The target is the GST C-terminal domain of eukaryotic translation elongation factor 1 epsilon-1 from the Chinese hamster, Cricetulus griseus. The site is a mostly helical surface with a short loop, and it mixes aromatic, polar and acidic side chains.

Target sequence: HLVKQASKEHLLGSTAEEKALVQQWLEYRITQVDGHSSKEDTHTLLKDLNSYLEDKVYLAGYNITLADILLYYGLHRFIVDLTVQEKEKYLNVSRWFCHIQHYPDIRQHLSSVVFIKNRLYANS

The binder is an antibody Fv, which starts as: VH: EVTLKESGPALVKPTQTLTLTCTFSGFSVSTTNRSVGWIRQPPGKALEWLANIYYGDRTYYNPSLKNRLTISKDTSKNQVVLTMTNMDPVDTATYYCARQRFFALRVWGQGTMVTVSS VL: DIQMTQSPSSLSASVGDRVTITCLASEDFYQFVAWYQQKPGKAPKLLIYATSILYSGVPSRFSGSGSGTDYTLTISSLQPEDFATYYCQQEYGGRFTFGGGTKVEIK

This is the structural model for those sequences.
Amino acid sequence: HLVKQASKEHLLGSTAEEKALVQQWLEYRITQVDGHSSKEDTHTLLKDLNSYLEDKVYLAGYNITLADILLYYGLHRFIVDLTVQEKEKYLNVSRWFCHIQHYPDIRQHLSSVVFIKNRLYANS
Amino acid sequence: EVTLKESGPALVKPTQTLTLTCTFSGFSVSTTNRSVGWIRQPPGKALEWLANIYYGDRTYYNPSLKNRLTISKDTSKNQVVLTMTNMDPVDTATYYCARQRFFALRVWGQGTMVTVSS
Amino acid sequence: DIQMTQSPSSLSASVGDRVTITCLASEDFYQFVAWYQQKPGKAPKLLIYATSILYSGVPSRFSGSGSGTDYTLTISSLQPEDFATYYCQQEYGGRFTFGGGTKVEIK
């Protein structure tokens, strides 16, 4: 807990580029995620995010930031309702989401989302 | 499939206010939550972004024009409206609306030419 | 204020050539660059978004890359239908900025 408090400044990004990117993701959540409710809009959102995450562990830079945390919370209601096949279709989102929810104190009161397909066996 | 169409006057006199409407058609549910941008292009020149409107009526404007621009949604008609005050001949351009998603302008209207002259 | 300097402003190339168009951002903290193709009298069409993601229905000969201030659009083997003007666009804080455009002419 104290280590997390000491590193709160890094959650906003470490470099100017990372800080700008974190800000862009926070804006994205407010402007384009929080209003989504249709199935078509949800799948389009997940498709775009899945493409973005193909070669990334985190949304901004090489460490967890507020972008990952707030997008995790903003997407939880969408991910919890996905079928196994849909989770496999959006494999990069699933990998990222699973990674973020295992950080201490991130999930808090939200249900853990179960991913049946193990990444170690990621052969479609 | 979502399509967009711009409508408004083809000719505006200097100092008048331009009002343009972007109408959505062929849409799915939740079109009122879709983000829209306005872009213009003077004849033979580059594209210039004007404004975006997002969910919850959050609005963003080109800083060089922000005191002249207002963008709003009319969700009952699936329309987005752009108002630009104090038109000048240099504002002569084709005006486009476009659906914004994931940091890009995905689907564009055909554009409407607006000429500003005495 | 963010500026996108696009180069070259025009180029001529033969069918089959590899074409590279660049955009330089005045600040080095953007990852969300998009590329558009515009033919005379038509609205622009999206090719690439988020720097390197190919938009649906766009031929795989188009690709994007870049980081920091330097971004590129590449056409791996130019086709006759690729005669057009190309624009880059970046996004920051809900606002967009376009480059000045590159006119590609087929020899």

All structures and outcomes here come from computation, and none reflects a measured affinity. Binder residues carry HC or LC for the heavy or light chain and are numbered sequentially along each, while target residues have no prefix. Each step modifies the template, the best design so far, and is judged against it.

## Step 1: LC F32

The substitution LC F32→I replaces an aromatic ring in CDR-L1 that lies against target L21, Q24, W25 and Y52. Predicted binding is sharply reduced. The variant cannot be placed reliably on the target, so its contacts are unknown, but a branched aliphatic group probably cannot cover the surface that the flat ring does.

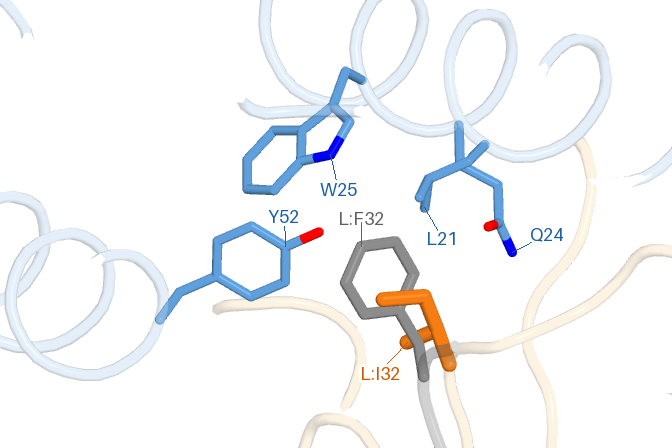
LC F32→I beside L21, Q24, W25 and Y52, with the old side chain gray, the new one orange and target residues blue. In every panel, a dashed line is a polar contact in that particular model; a bond that most other predictions lack is treated as absent in the text.

## Step 2: HC R101

HC R101→K exchanges one cation for another in CDR-H3. The arginine forms a salt bridge with D41, hydrogen-bonds to its backbone and rests on T44. The predicted effect is negative. Lysine keeps only the T44 contact, and a hydrogen bond from LC E91 to Q24 also disappears. The shape and multiple donors of the guanidinium group seem to matter beyond its charge.

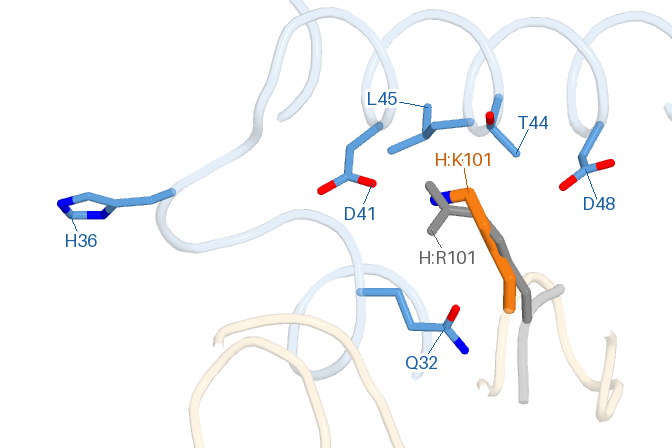
HC R101→K with target residues including D41, T44 and D48.

## Step 3: HC S30 and LC Q31

HC S30→V is paired with LC Q31→M. The serine has no lasting target contact, whereas the glutamine hydrogen-bonds to E17 and touches L21. The calculation disfavors the pair and gives no dependable pose. Methionine cannot donate the amide's hydrogen bond, a plausible cost, although the valine may also contribute.

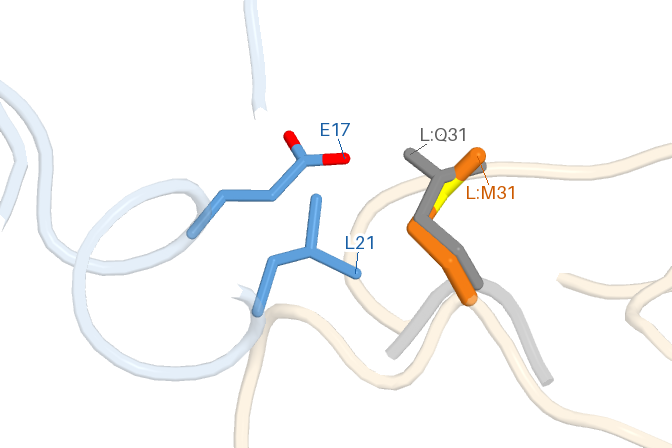
LC Q31→M next to target E17 and L21.

## Step 4: HC Y54 and LC Y49

HC Y54→F and LC Y49→F each remove a hydroxyl. The first tyrosine, in CDR-H2, sits on T31 and Q32; the second, a framework residue, leans on D48 and hydrogen-bonds to it. Predicted affinity decreases, and the binding geometry is uncertain. Phenylalanine's inability to make the D48 hydrogen bond is a likely cause, though the two effects are not separated.

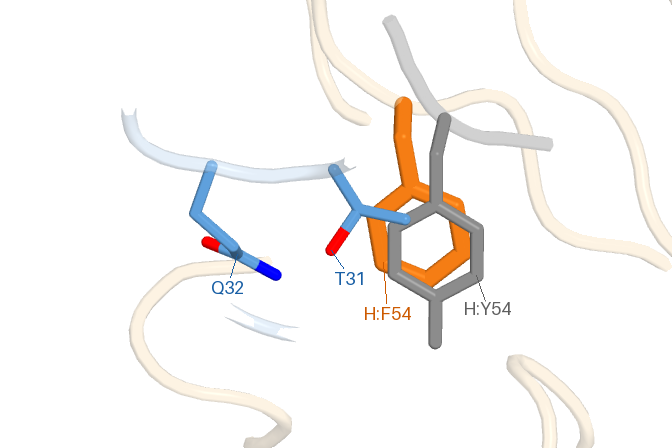
HC Y54→F alongside target T31 and Q32.

## Step 5: LC E91

LC E91→D shortens an acidic side chain in CDR-L3. The glutamate hydrogen-bonds to Q24 through both backbone and side chain. Predicted binding is improved, and the variant becomes the template. Aspartate retains only the backbone bond, so the contacts do not explain the gain.

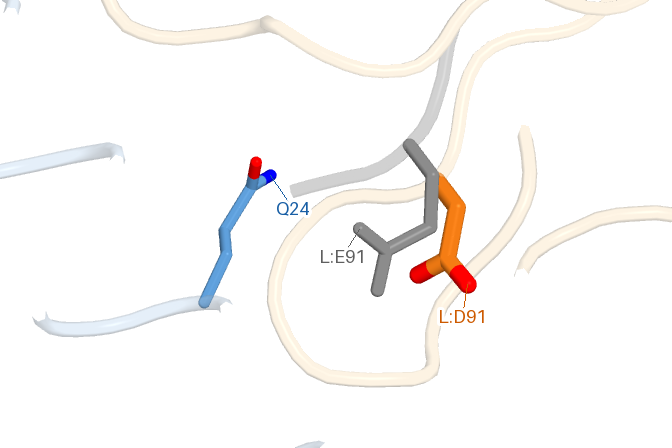
LC E91→D with target Q24.

## Step 6: HC T31 and HC F102

HC T31→H accompanies HC F102→K. The threonine makes no regular contact, while the phenylalanine in CDR-H3 nestles against W25, Y28, D48, L49 and Y52. The predicted effect is strongly negative, with no trustworthy pose. Placing a charge against this largely hydrophobic patch probably costs both packing and hydration, though the histidine's share is unknown.

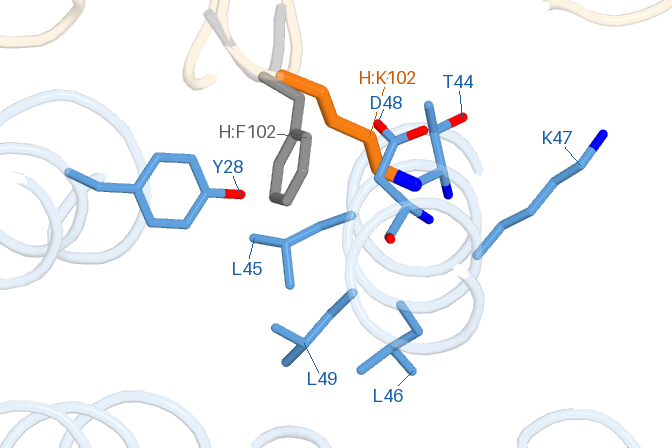
HC F102→K, with the variant laid onto the earlier pose near target Y28, D48 and L49.

## Step 7: HC Y54

HC Y54→P removes the aromatic ring that covers T31 and Q32. Predicted binding is essentially unchanged, and the template stays. Proline still touches T31, and HC Y60 gains packing against E27 and T31, while HC Q100 loses its hydrogen bond to Q32. The ring appears dispensable, perhaps because these shifts offset each other. That points toward LC Y49 as the sensitive position in step 4.

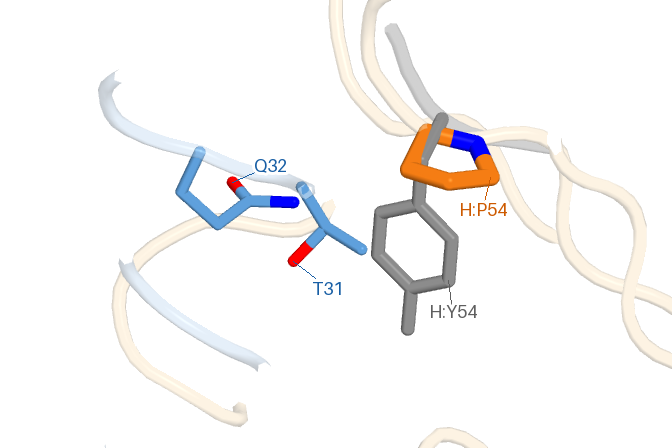
HC Y54→P beside target T31 and Q32.

## Step 8: HC S35 and LC F29

This step combines HC S35→N in CDR-H1 with LC F29→V in CDR-L1. The serine only grazes T31 and Q32, and the phenylalanine lies on A16 and A20. Predicted affinity increases, so both substitutions enter the template.

Asparagine hydrogen-bonds to the T31 backbone, while valine makes no persistent contact. LC Y30 now touches A20, LC Y92 bonds to the A20 backbone, and HC F103 meets Q24. In exchange, HC Y55 loses its backbone bond to T31, and LC F32 leaves W25 and Y52. The longer reach of the amide and the repacking around A20 are both plausible sources of the gain.

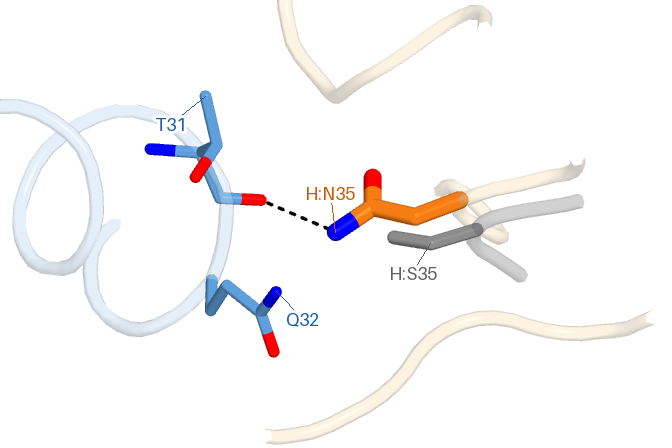
HC S35→N with target T31 and Q32.

## Step 9: HC F102 and LC Y49

HC F102→K now comes with LC Y49→N. The phenylalanine occupies the patch around W25, Y28 and Y52 and bonds to Q32 through its backbone; the tyrosine holds D48. The pair is heavily disfavored by the calculation, and no reliable complex emerges. Both variants with this lysine fare badly, which suggests a need for the ring, although neither tests it alone.

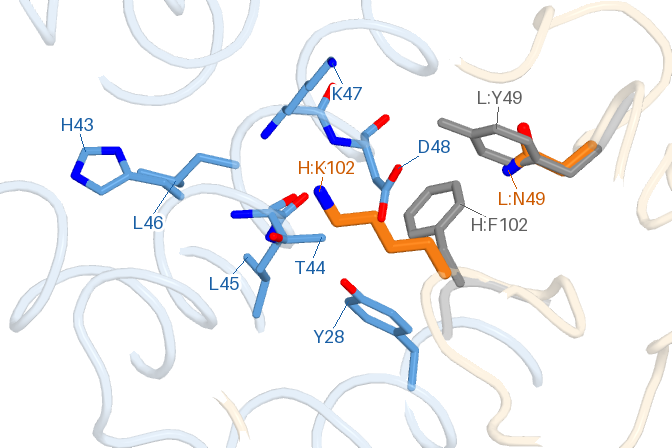
HC F102→K and LC Y49→N, with the variant superposed on the earlier pose near target Y28, T44, K47 and D48.

## Step 10: HC N33

HC N33→A trims a CDR-H1 residue that has no stable contact with the target. The predicted effect is neutral, and the substitution is not kept. Alanine finds no partner either, so there is presumably little to lose or gain.

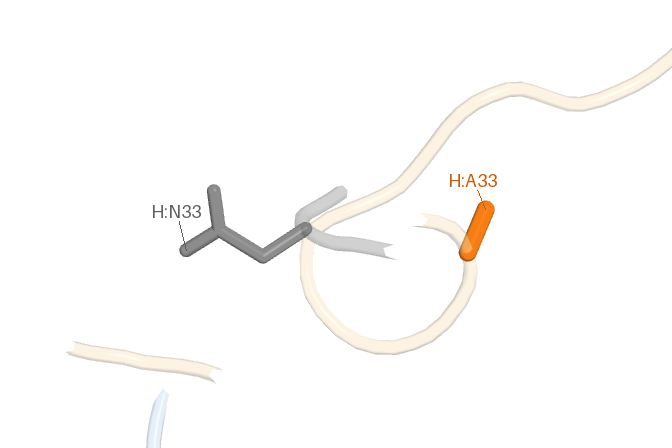
HC N33→A, with the old binder laid onto the new pose and no target residue close enough to draw.

## Step 11: HC R99

HC R99→S removes a CDR-H3 arginine that forms a salt bridge with D41 in the current template. Predicted affinity stays about level, and the template is retained. Serine does not engage the target. The lost bridge may matter little because HC R101 also pairs with D41.

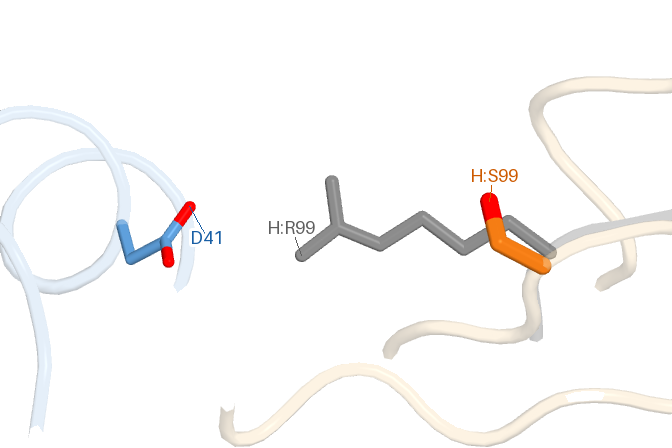
HC R99→S near target D41.

## Step 12: HC Y55, HC R106, LC F32 and LC Y92

HC Y55→P, HC R106→Y, LC F32→P and LC Y92→K arrive together. HC Y55 covers T31, D34 and G35, and HC R106 forms a salt bridge with D48. LC F32 touches L21 and Q24, while LC Y92 lies on A20 and Q24 and bonds to the A20 backbone. Predicted affinity decreases steeply.

The HC proline keeps only T31, the LC proline only Q24, and the other two positions disengage. HC R101 switches from D41 to D48, and Q32 trades its bond with the HC F102 backbone for one with HC N35. Losing three aromatic contact residues and an ion pair probably adds up, but no single substitution can be blamed.

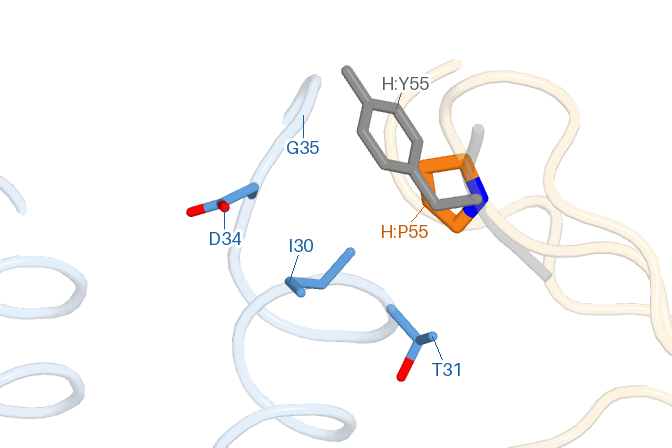
HC Y55→P beside target I30, T31, D34 and G35.

## Step 13: HC R58

HC R58→I alters a CDR-H2 residue that forms a salt bridge with E27 and rests against I30. The calculation shows no clear preference, so the template keeps arginine. Isoleucine merely brushes I30 and T31. The salt bridge apparently adds little net stability, as is common when water competes for the charges.

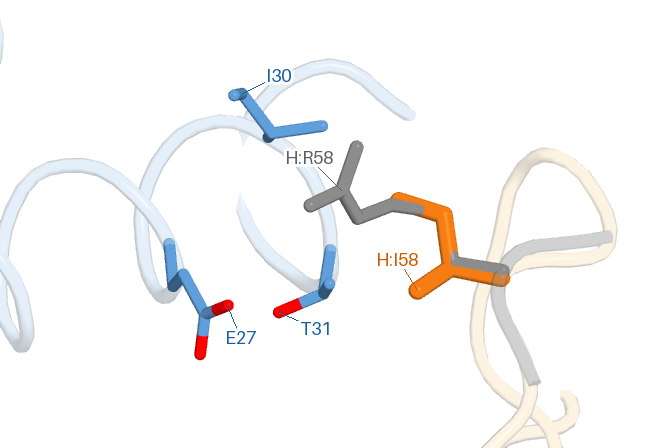
HC R58→I with target E27, I30 and T31.

## Step 14: HC Y54 and HC Y55

HC Y54→Q and HC Y55→H replace adjacent tyrosines. Both touch T31, and the second extends over D34 and G35. Predicted binding is greatly reduced. The pose shifts, with glutamine scarcely reaching T31 and histidine contacting T31 alone. Since HC position 54 tolerates proline in an earlier template, lost coverage of the target loop is a reasonable suspect, though glutamine may carry its own penalty.

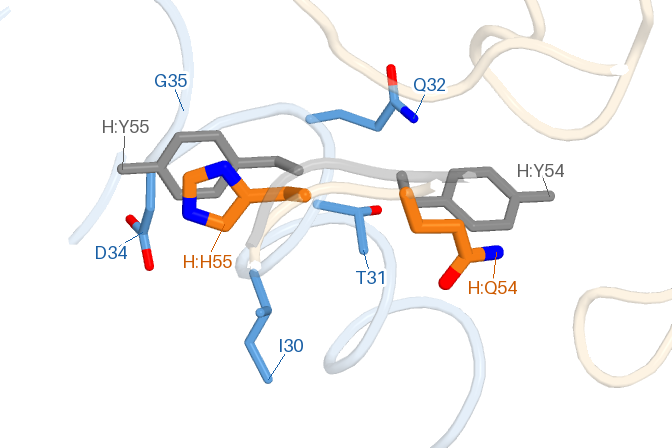
HC Y54→Q and HC Y55→H near target T31, Q32, D34 and G35.

## Step 15: HC R101 and LC I53

HC R101→Q is joined by LC I53→Y. The arginine grips D41 and touches T44, and the isoleucine in CDR-L2 sits on S51 and Y52. The predicted effect is negative. Tyrosine preserves that packing and adds a hydrogen bond to K56, but glutamine only skims Q32, D41 and T44, and LC Y49 loses D48. The losses at the two aspartates probably outweigh the new bond.

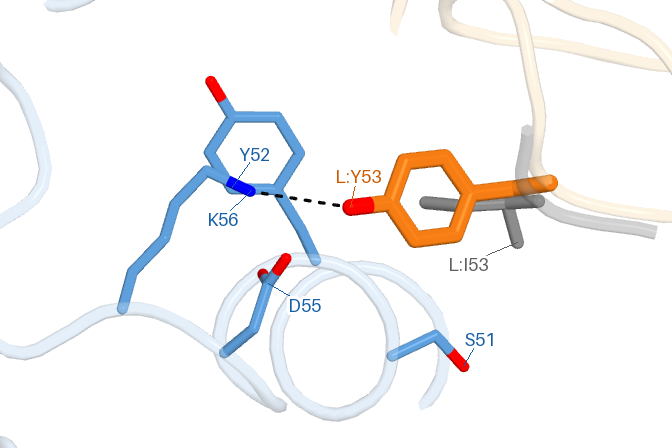
LC I53→Y alongside target S51, Y52, D55 and K56.

## Step 16: HC N33, HC R34, HC R58 and HC Y60

The substitutions are HC N33→R, HC R34→M, HC R58→I and HC Y60→R. In the template, the first two residues lack steady contacts, HC R58 engages E27 and I30, and HC Y60 hydrogen-bonds to E27. The set is favored by the calculation, and all four are carried forward.

HC R33 hydrogen-bonds to S37 and to the backbones of T31, D34 and H36, lies against Q32, and bonds to D41 through its own backbone. HC R60 takes over the E27 salt bridge, HC I58 meets I30, and HC M34 remains unengaged. HC Y55 loses its packing on T31, while the bonds from HC R101 to the D41 backbone and from HC F102 to Q32 disappear. The long arginine's network in the loop is an attractive explanation, especially as HC R58→I alone is neutral, but its contribution is not isolated.

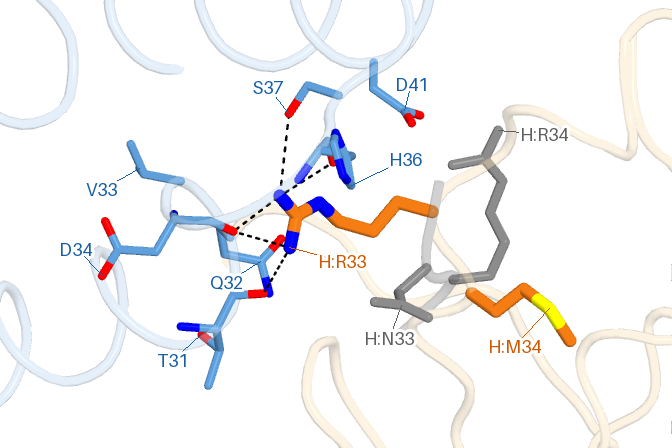
HC N33→R and HC R34→M, with the old binder laid onto the new pose near target T31, D34, H36, S37 and D41.

## Step 17: HC R101 and LC Y30

HC R101→K is combined with LC Y30→R. The arginine pairs with D41 and touches T44, and the tyrosine lies on E17 and A20. A large decrease in predicted affinity follows, and the template stands.

Lysine keeps the salt bridge this time, and LC R30 contacts A20 and L21. LC F32 regains W25 and Y52, but LC Y92 loses its hold on A20 and Q24, and LC D28 approaches the like-charged E17. This disturbance of the light chain may compound the cost of lysine seen in step 2.

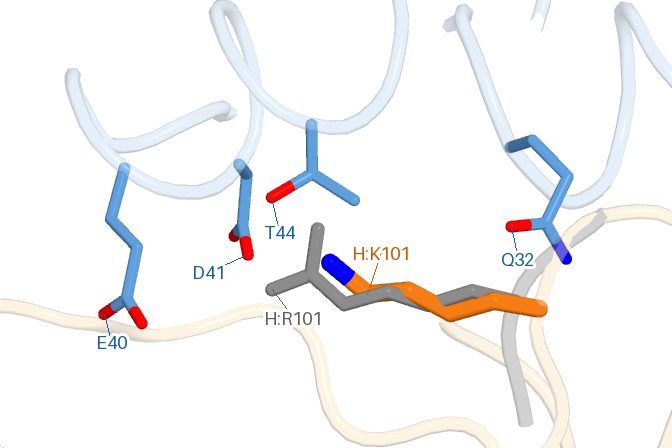
HC R101→K among target Q32, E40, D41 and T44.

## The resulting design and what the site favors

The best design is the template from step 16: VH: EVTLKESGPALVKPTQTLTLTCTFSGFSVSTTRMNVGWIRQPPGKALEWLANIYYGDITRYNPSLKNRLTISKDTSKNQVVLTMTNMDPVDTATYYCARQRFFALRVWGQGTMVTVSS VL: DIQMTQSPSSLSASVGDRVTITCLASEDVYQFVAWYQQKPGKAPKLLIYATSILYSGVPSRFSGSGSGTDYTLTISSLQPEDFATYYCQQDYGGRFTFGGGTKVEIK

It carries LC E91→D, LC F29→V, HC S35→N, HC N33→R, HC R34→M, HC R58→I and HC Y60→R. Its predicted binding is greatly improved over the start, and its interface is modelled with confidence.

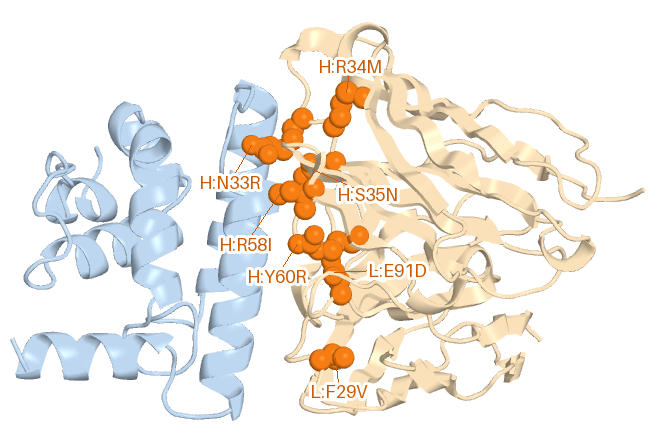
The whole final complex, with the target pale blue, the binder pale orange and side chains that differ from the start as orange spheres.

The predictions favor aromatic side chains on the helical surface: HC F102 against W25, Y28, L49 and Y52, LC F32 against L21 and Q24, and LC Y92 at A20. Acidic target residues are best met by cations and donors, with HC R101 at D41, HC R60 at E27, and HC R106 and the LC Y49 hydroxyl at D48. From T31 into the loop, the favored arrangement offers side chains that reach the target backbone, HC R33 and HC N35, with HC Y55 covering D34 and G35. Of these preferences, only LC F32 and HC R101 rest on single substitutions.

The calculations argue against putting a charge at HC position 102, exchanging HC R101 for lysine or glutamine, stripping those aromatic contacts, or bringing an acid near E17. They tolerate the individual loss of the HC Y54 ring or of the HC R58 or HC R99 salt bridge, so a modelled contact need not be one on which the interface depends.